Q: How can a minibinder cover a site where aromatic and other nonpolar side chains lie among charged ones, without burying polar groups that have no partner? The target is a DUF1801 domain-containing protein from a Cyclobacteriaceae bacterium.

Target: MRITKASTNAHVQNLKKNSRAIPLPLEETFSNLVGLLEPVQASFEIRVNNPQHYELWTTHIYRTFSQKARYKKGLMFASVIVFSKFVSFYFYPLYLNKELKNQLSDELKPFVGGESCFRFKKPDDIPHSELNRLISDGFAYYSGQGWIEEKS

Starting binder: SEEEARDVAEQIVQFLKMADFRDEMDEEDVKYVVSRYVAELFLEDSPVPESLREFKEILKELLKENLPDDYEILAKALEEVFEEVLEEE

Structure prediction before any mutation:
């Protein structure tokens, strides 16, 4: 039995309707993080855009690890998600590029929440200059790999 | 086919490995992450097995192999997501 696109789409819409109340510090944190992605946004596809989740993807299909590991939907660049106690900033370039991870600034290190994510609880926690530089470096990495289509 | 279904399930597991399911994530947060990445693959008419229940079991097998420390909370979330999808049909 194949799941129809209409059935799956209805399920996704129901998830969006089940938003919980967002504490103001988390709402402001989310807005600030999305704003830091604005300078690079035009080079990506916005795959999710709601008050609790913002997600940017490339549109390229390529093989990364083996003939079986084919990314039919492209490659994620960044995802910002509001959770009950924090906002997560998932940054896929850190997953792919160990040098970016090894060169993380001291200001970002306290907020690392996993292999390729940061967790922030309020807007004042965000080291804006350092995160902006990381985003720019991740973008340059994707561009140097040929994953970003140049626009004129 | 089962090979295609396993390839899709492996892609989902790759995304779940990026997430941190420890500390301060409640069950609703985990369910959202699982829903997003399972539903994302379905929205693009990805090749999945004819039985959604078979796909779920393949995915659970891969989660147990690749994310054993997070398996219980992920499997619970996965069961809830698949139950909701089946009820809407």
């Amino acid at each position: 039995m194949r799941i129809t696109k209409a059935s799956t789409n209805a399920h996704v819409q129901n998830l969006k309707k089940n938003s919980r109340a967002i504490p103001l510090p988390l709402e402001e944190t989310f807005s600030n993080l999305v704003g830091l992605l604005e300078p690079v946004q035009a080079s990506f596809e916005i795959r999710v855009n709601n008050p609790q989740h913002y997600e940017l993807w490339t549109t390229h299909i390529y093989r990364t690890f083996s003939q079986k590991a084919r990314y039919k939907k492209g490659l994620m660049f960044a995802s910002v998600i509001v959770f009950s106690k924090f906002v997560s900033f998932y940054f896929y370039p850190l997953y792919l590029n160990k040098e970016l991870k090894n060169q993380l600034s001291d200001e970002l290190k306290p907020f690392v929440g996993g292999e390729s994510c940061f967790r922030f609880k309020k807007p004042d926690d965000i080291p804006h200059s350092e995160l902006n530089r990381l985003i720019s470096d991740g973008f340059a990495y994707y561009s140097g790999q040929g994953w970003i289509e140049e626009k004129s | 086919s089962e090979e295609e279904a396993r390839d899709v399930a492996e892609q989902i597991v790759q995304f779940l490995k990026m997430a941190d399911f420890r500390d301060e994530m409640d069950e609703e947060d985990v369910k959202y992450v699982v829903s997003r990445y399972v539903a994302e693959l379905f929205l693009e008419d990805s090749p999945v097995p004819e039985s959604l229940r078979e796909f779920k079991e393949i995915l659970k097998e891969l989660l147990k192999e690749n994310l054993p420390d997070d398996y219980e909370i992920l499997a619970k979330a996965l069961e809830e997501v698949f139950e909701e999808v089946l009820e809407e049909e």

A: It has to match both shape and polarity. All structures and binding effects discussed here are computed, not measured. Each variant is compared with the parent, the best design so far, and replacements are always in the binder.

Q: What does A19→K + D29→S + P49→A do? A19 rests on target Y90, D29 engages target R20, F83 and S84, and P49 has no stable partner.

A: It is expected to reduce affinity. The pose shifts, K19's backbone hydrogen-bonds to target Y95, and S29 disengages. Lost packing against target W57 and F86 may contribute.

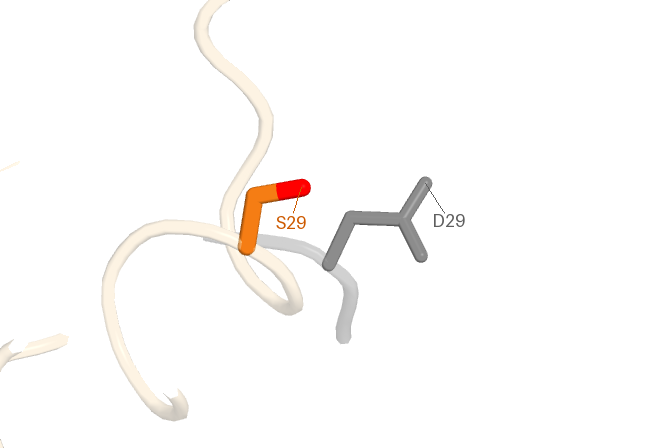
D29→S with the old binder overlaid on the new pose, old side chain gray and new orange; target residues, blue in close-ups, are too distant to appear. Only one of the repeated predictions is pictured each time, with dashes for its possible hydrogen bonds; a bond that most other predictions lack is treated as absent in the text.

Q: And D29→N + V33→I + Y37→F + L43→F? V33 touches target F83, Y37 hydrogen-bonds to target E55, and L43 meets target T8 and V12.

A: Expected affinity falls sharply, and no reliable pose emerges. Phenylalanine lacks the hydroxyl that bonded to E55, but no single cause can be isolated.

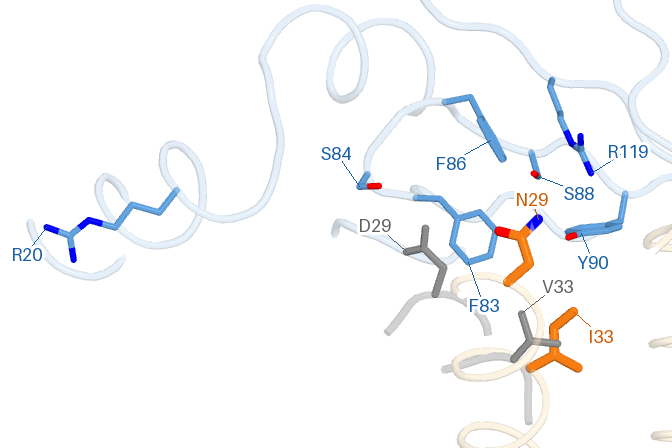
D29→N and V33→I near target R20, F83 and S84.

Q: What about E24→D + D29→E + L41→Q + D45→S? Loop residue E24 lies against target F86 and pairs with target K121; L41 and D45 graze target lysines.

A: This is expected to reduce affinity greatly. Two interface carboxylates change their reach, though the pose is too uncertain to show whether either matters.

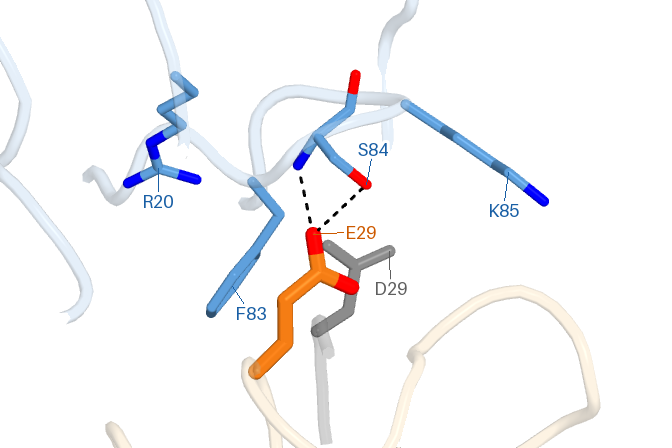
D29→E near target R20, F83 and S84.

Q: In helix 2, Y32 contacts target H53 and I81, and E40's backbone bonds to target K73. How does Y32→M + Y37→F + E40→S fare?

A: Lower affinity is expected. M32 settles on target F83, while F37 and S40 hold no lasting contacts. Removing both tyrosine hydrogen bonds is a plausible cost.

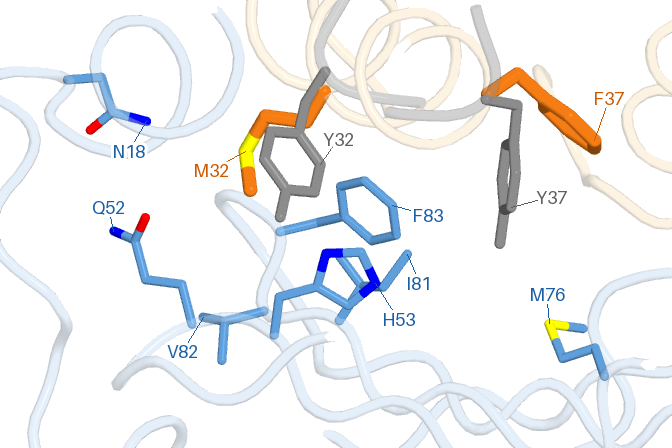
Y32→M and Y37→F with target H53, M76, I81 and F83.

Q: What of F15→V + D29→N + E44→Y? F15 in helix 1 sits against target W57 and M76, and E44 against target K73.

A: A large reduction in affinity is expected, with no dependable pose. Valine may be too small to replace the ring, although its effect is not separable here.

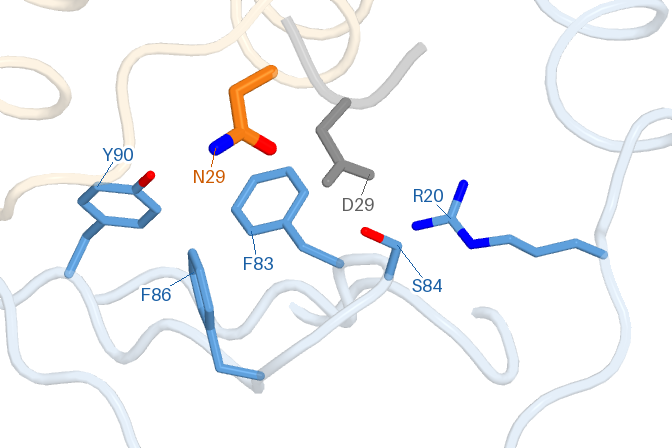
D29→N overlaid on the parent's pose, near target R20, F83 and S84.

Q: The terminal E89 only brushes target M1, I3 and S7. Does E89→M matter?

A: Expected affinity is essentially unchanged. Methionine packs against target M1 and I3, but contacts between chain ends may be too mobile to add much.

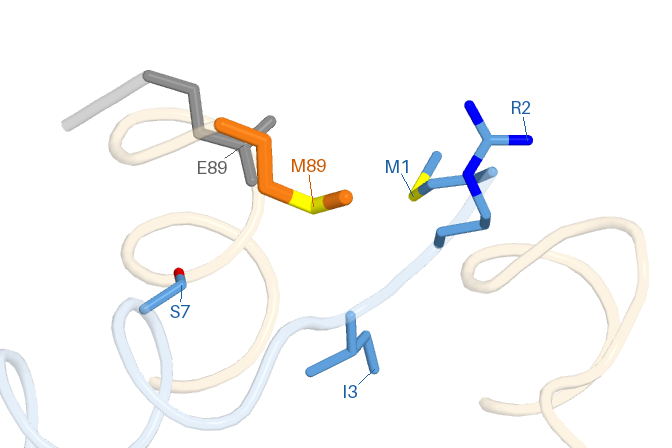
E89→M beside target M1, I3 and S7.

Q: L52 in helix 3 also touches target I3. What happens with L52→A?

A: It is expected to enhance affinity and becomes the parent. A52 still touches I3, binder F82 joins it, and binder S35 and Y37 gain hydrogen bonds to target H11 and S79. The smaller side chain probably lets neighboring surfaces settle together.

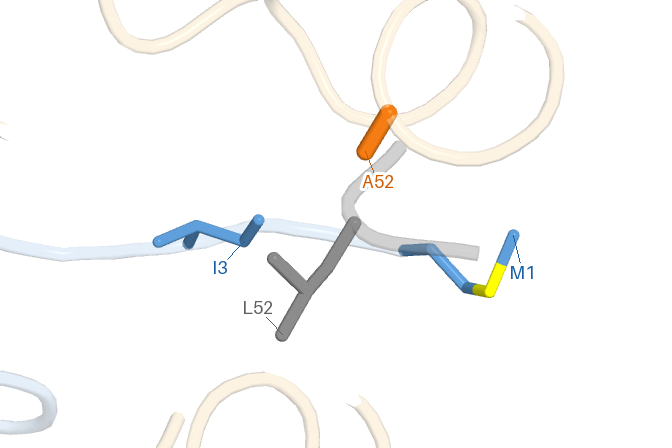
L52→A beside target M1 and I3.

Q: And A19→W, at the loop position resting on target Y90?

A: Little change in affinity is expected, so alanine stays. Tryptophan reaches target I81 as well, but binder F15 loses target W57 and binder M18 loses target M76. The gains and losses seem to cancel.

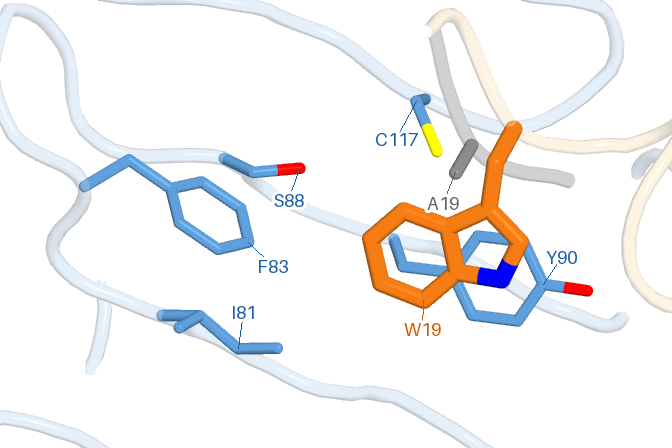
A19→W among target I81, F83 and Y90.

Q: V85 in helix 4 contacts target I3, S7, T8 and H11. What does V85→R do?

A: It leaves expected affinity about level and is not kept. Arginine retains only the I3 contact, suggesting that the others contribute little.

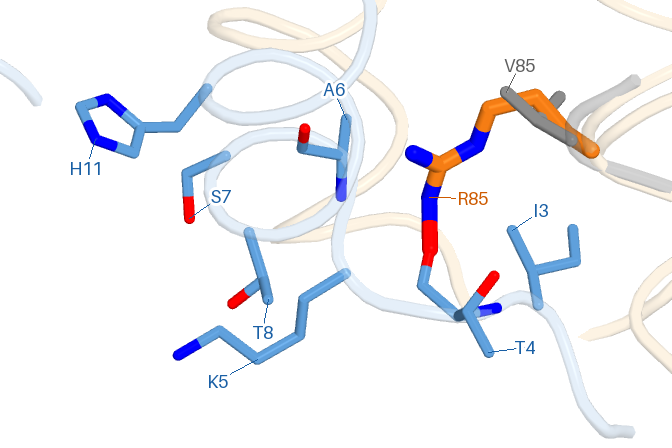
V85→R with target I3, S7, T8 and H11.

Q: How about D20→E + D29→F + V85→I? Loop residue D20 touches target G113 and holds target R119 through a salt bridge and a backbone hydrogen bond.

A: Together they are expected to reduce affinity severely, and the binder cannot be placed reliably. One possible reason is that phenylalanine cannot reproduce the carboxylate's bonds to target S84.

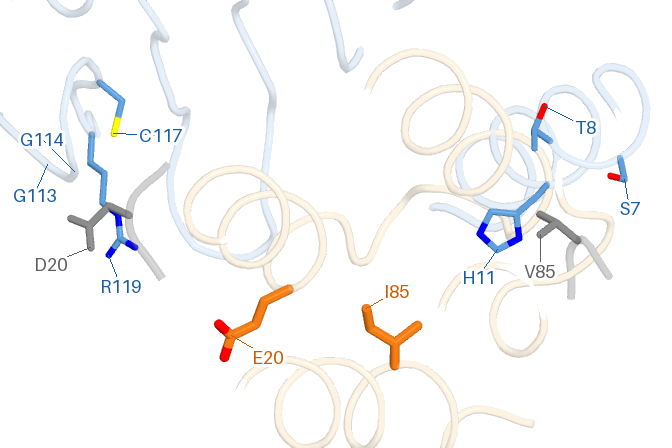
D20→E and V85→I overlaid on the parent's pose, with target S7, H11, G113 and R119.

Q: M18 lies on target M76 and Y92, L43 on target T8, and E44 pairs with target K73. What follows from M18→H + L43→S + E44→D?

A: Reduced affinity is expected. H18 contacts target Y92, Y95 and S116 but leaves M76, while S43 and D44 detach. Losing nonpolar packing and a salt bridge may outweigh the new contacts.

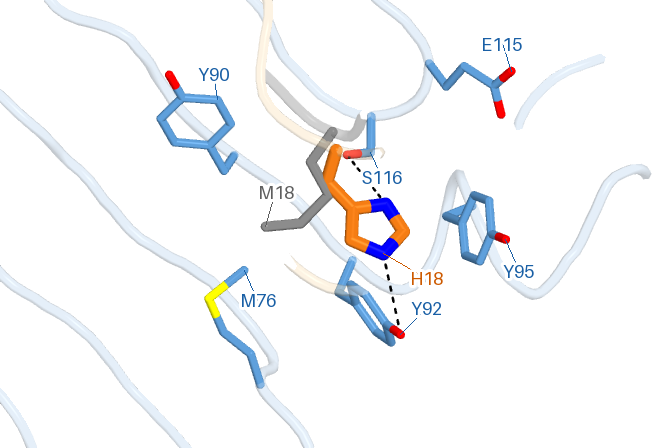
M18→H among target M76, Y92, Y95 and S116.

Q: And E10→Q + Q14→D + V85→I? In helix 1, E10 has no regular partner and Q14 hydrogen-bonds to target Y95.

A: This variant is expected to enhance affinity, and all three replacements carry forward. D14 keeps the Y95 bond and adds a salt bridge to target R70, which Q10 skims; I85 touches only target I3. The new charge pair is a plausible but unisolated contributor.

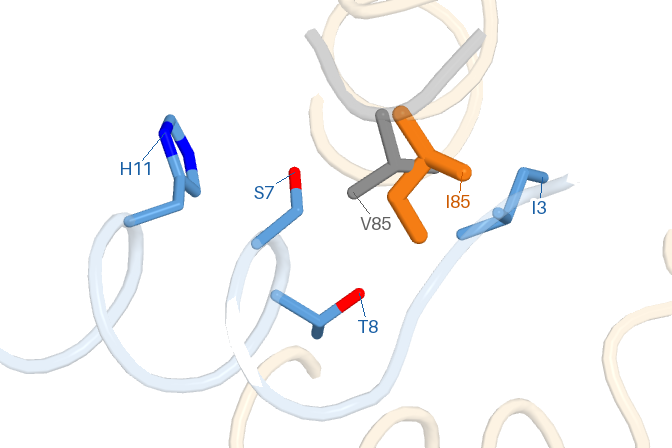
V85→I with target I3, S7, T8 and H11.

Q: What about F15→I + K17→V + D29→Y + S35→R? F15 now contacts target W57, M76 and Y92, whereas K17 and S35 make only glancing contacts.

A: Expected affinity drops steeply. Without a trustworthy pose, the lost ring at 15 and added bulk at 29 and 35 remain only candidate explanations.

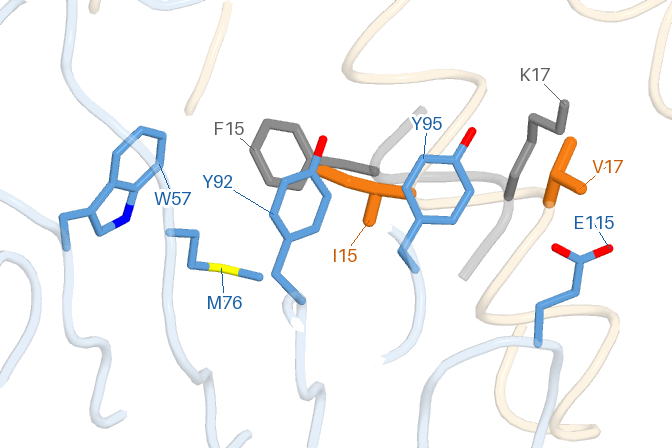
F15→I and K17→V overlaid on the parent's pose, near target W57, M76, Y92 and Y95.

Q: Q11 hydrogen-bonds to the backbone of target R70. How does Q11→I + E24→D + D29→E compare?

A: It is expected to reduce affinity markedly, again leaving the pose unresolved. Isoleucine cannot make that bond, and the shorter D24 might struggle to reach target K121.

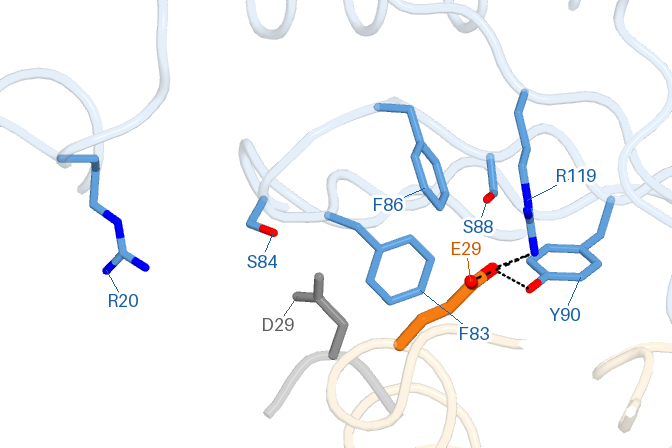
D29→E near target F83, S84 and F86.

Q: What does Q11→I do alone?

A: It is expected to reduce affinity, though less drastically. I11 packs against target R70 and Y71, which apparently does not repay the lost hydrogen bond.

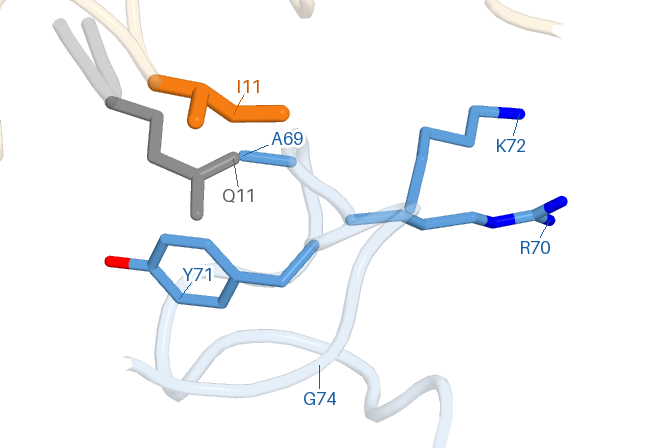
Q11→I beside target R70 and Y71.

Q: And D7→Q + D20→Y + I85→V? D7 forms a salt bridge and hydrogen bond with target R70, D20's backbone bonds to target G113 and R119, and I85 touches target I3.

A: Much lower affinity is expected. Q7 scarcely reaches R70 and Y20 loses its hold, although V85 regains target S7 and H11. The two lost polar anchors are the likelier cause.

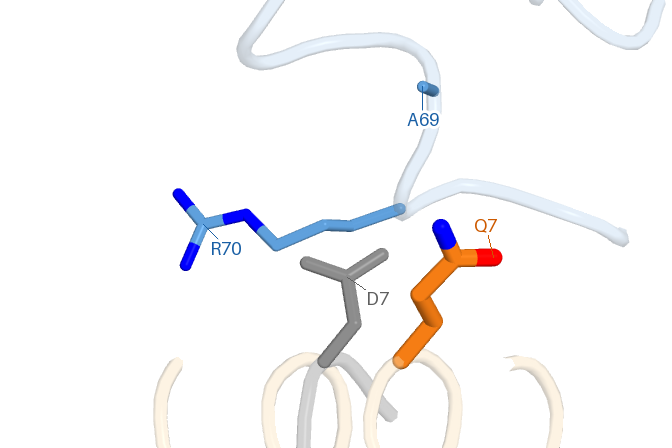
D7→Q beside target A69 and R70.

Q: What of D29→E + P49→R + R53→E + E89→N? D29 contacts target F83 and S84, E89 touches target M1, P49 grazes it, and R53 has no consistent partner.

A: The combination is expected to enhance affinity and becomes the parent. E29 preserves the F83 and S84 contacts, N89 adds a hydrogen bond to target S7, and binder Q11 gains one to target Y92. Those bonds may help; contacts reveal no role for R49 or E53. Glutamate evidently can fit at 29, pointing suspicion toward E24→D in the earlier variants containing both.

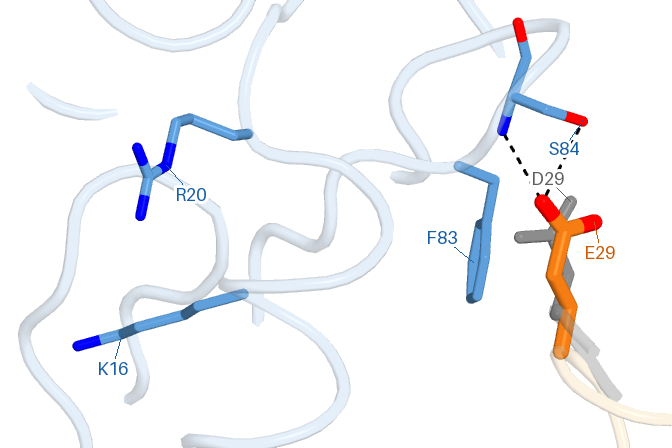
D29→E with target K16, R20, F83 and S84.

Q: Which design is best overall?

A: It carries E10→Q + Q14→D + D29→E + P49→R + L52→A + R53→E + V85→I + E89→N. Its interface is confidently modelled, and its expected affinity is greatly enhanced over the start.

Final binder: SEEEARDVAQQIVDFLKMADFRDEMDEEEVKYVVSRYVAELFLEDSPVRESAEEFKEILKELLKENLPDDYEILAKALEEVFEEILEEN

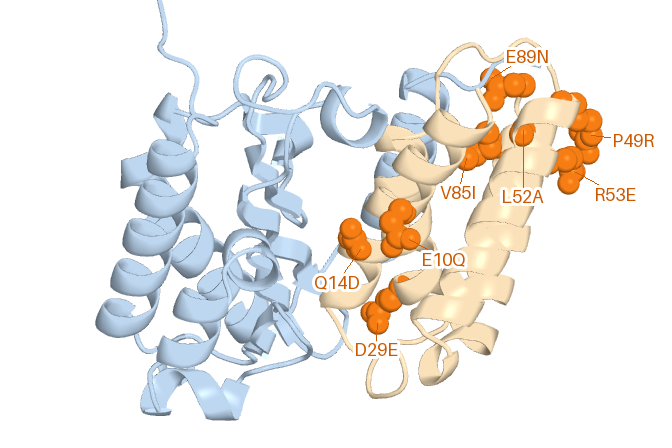
The final complex, with target pale blue, binder pale orange and side chains differing from the start as orange spheres.

Q: What does this target want from a binder?

A: The predictions favor a nonpolar center, with binder F15 and M18 covering target W57, M76, Y90 and Y92. Beside it, they favor acids at binder positions 7 and 14 around target R70, and a hydrogen-bonding glutamine at 11.

In the loop and helix 2, the favored design keeps D20's backbone against target G113 and R119, E24 paired with target K121, and a carboxylate at 29 for target S84. Binder Y32 and R36 engage target H53 and E55. Near target I3, alanine is preferred to leucine at binder position 52, while 85 and 89 are more tolerant.

The predictions discourage trading polar anchors for nonpolar bulk or shrinking F15, and extra packing at 19 or 89 offers little. Only the preferences at 11 and 52 are isolated by single replacements; the other preferences are inferred from grouped changes and modelled contacts.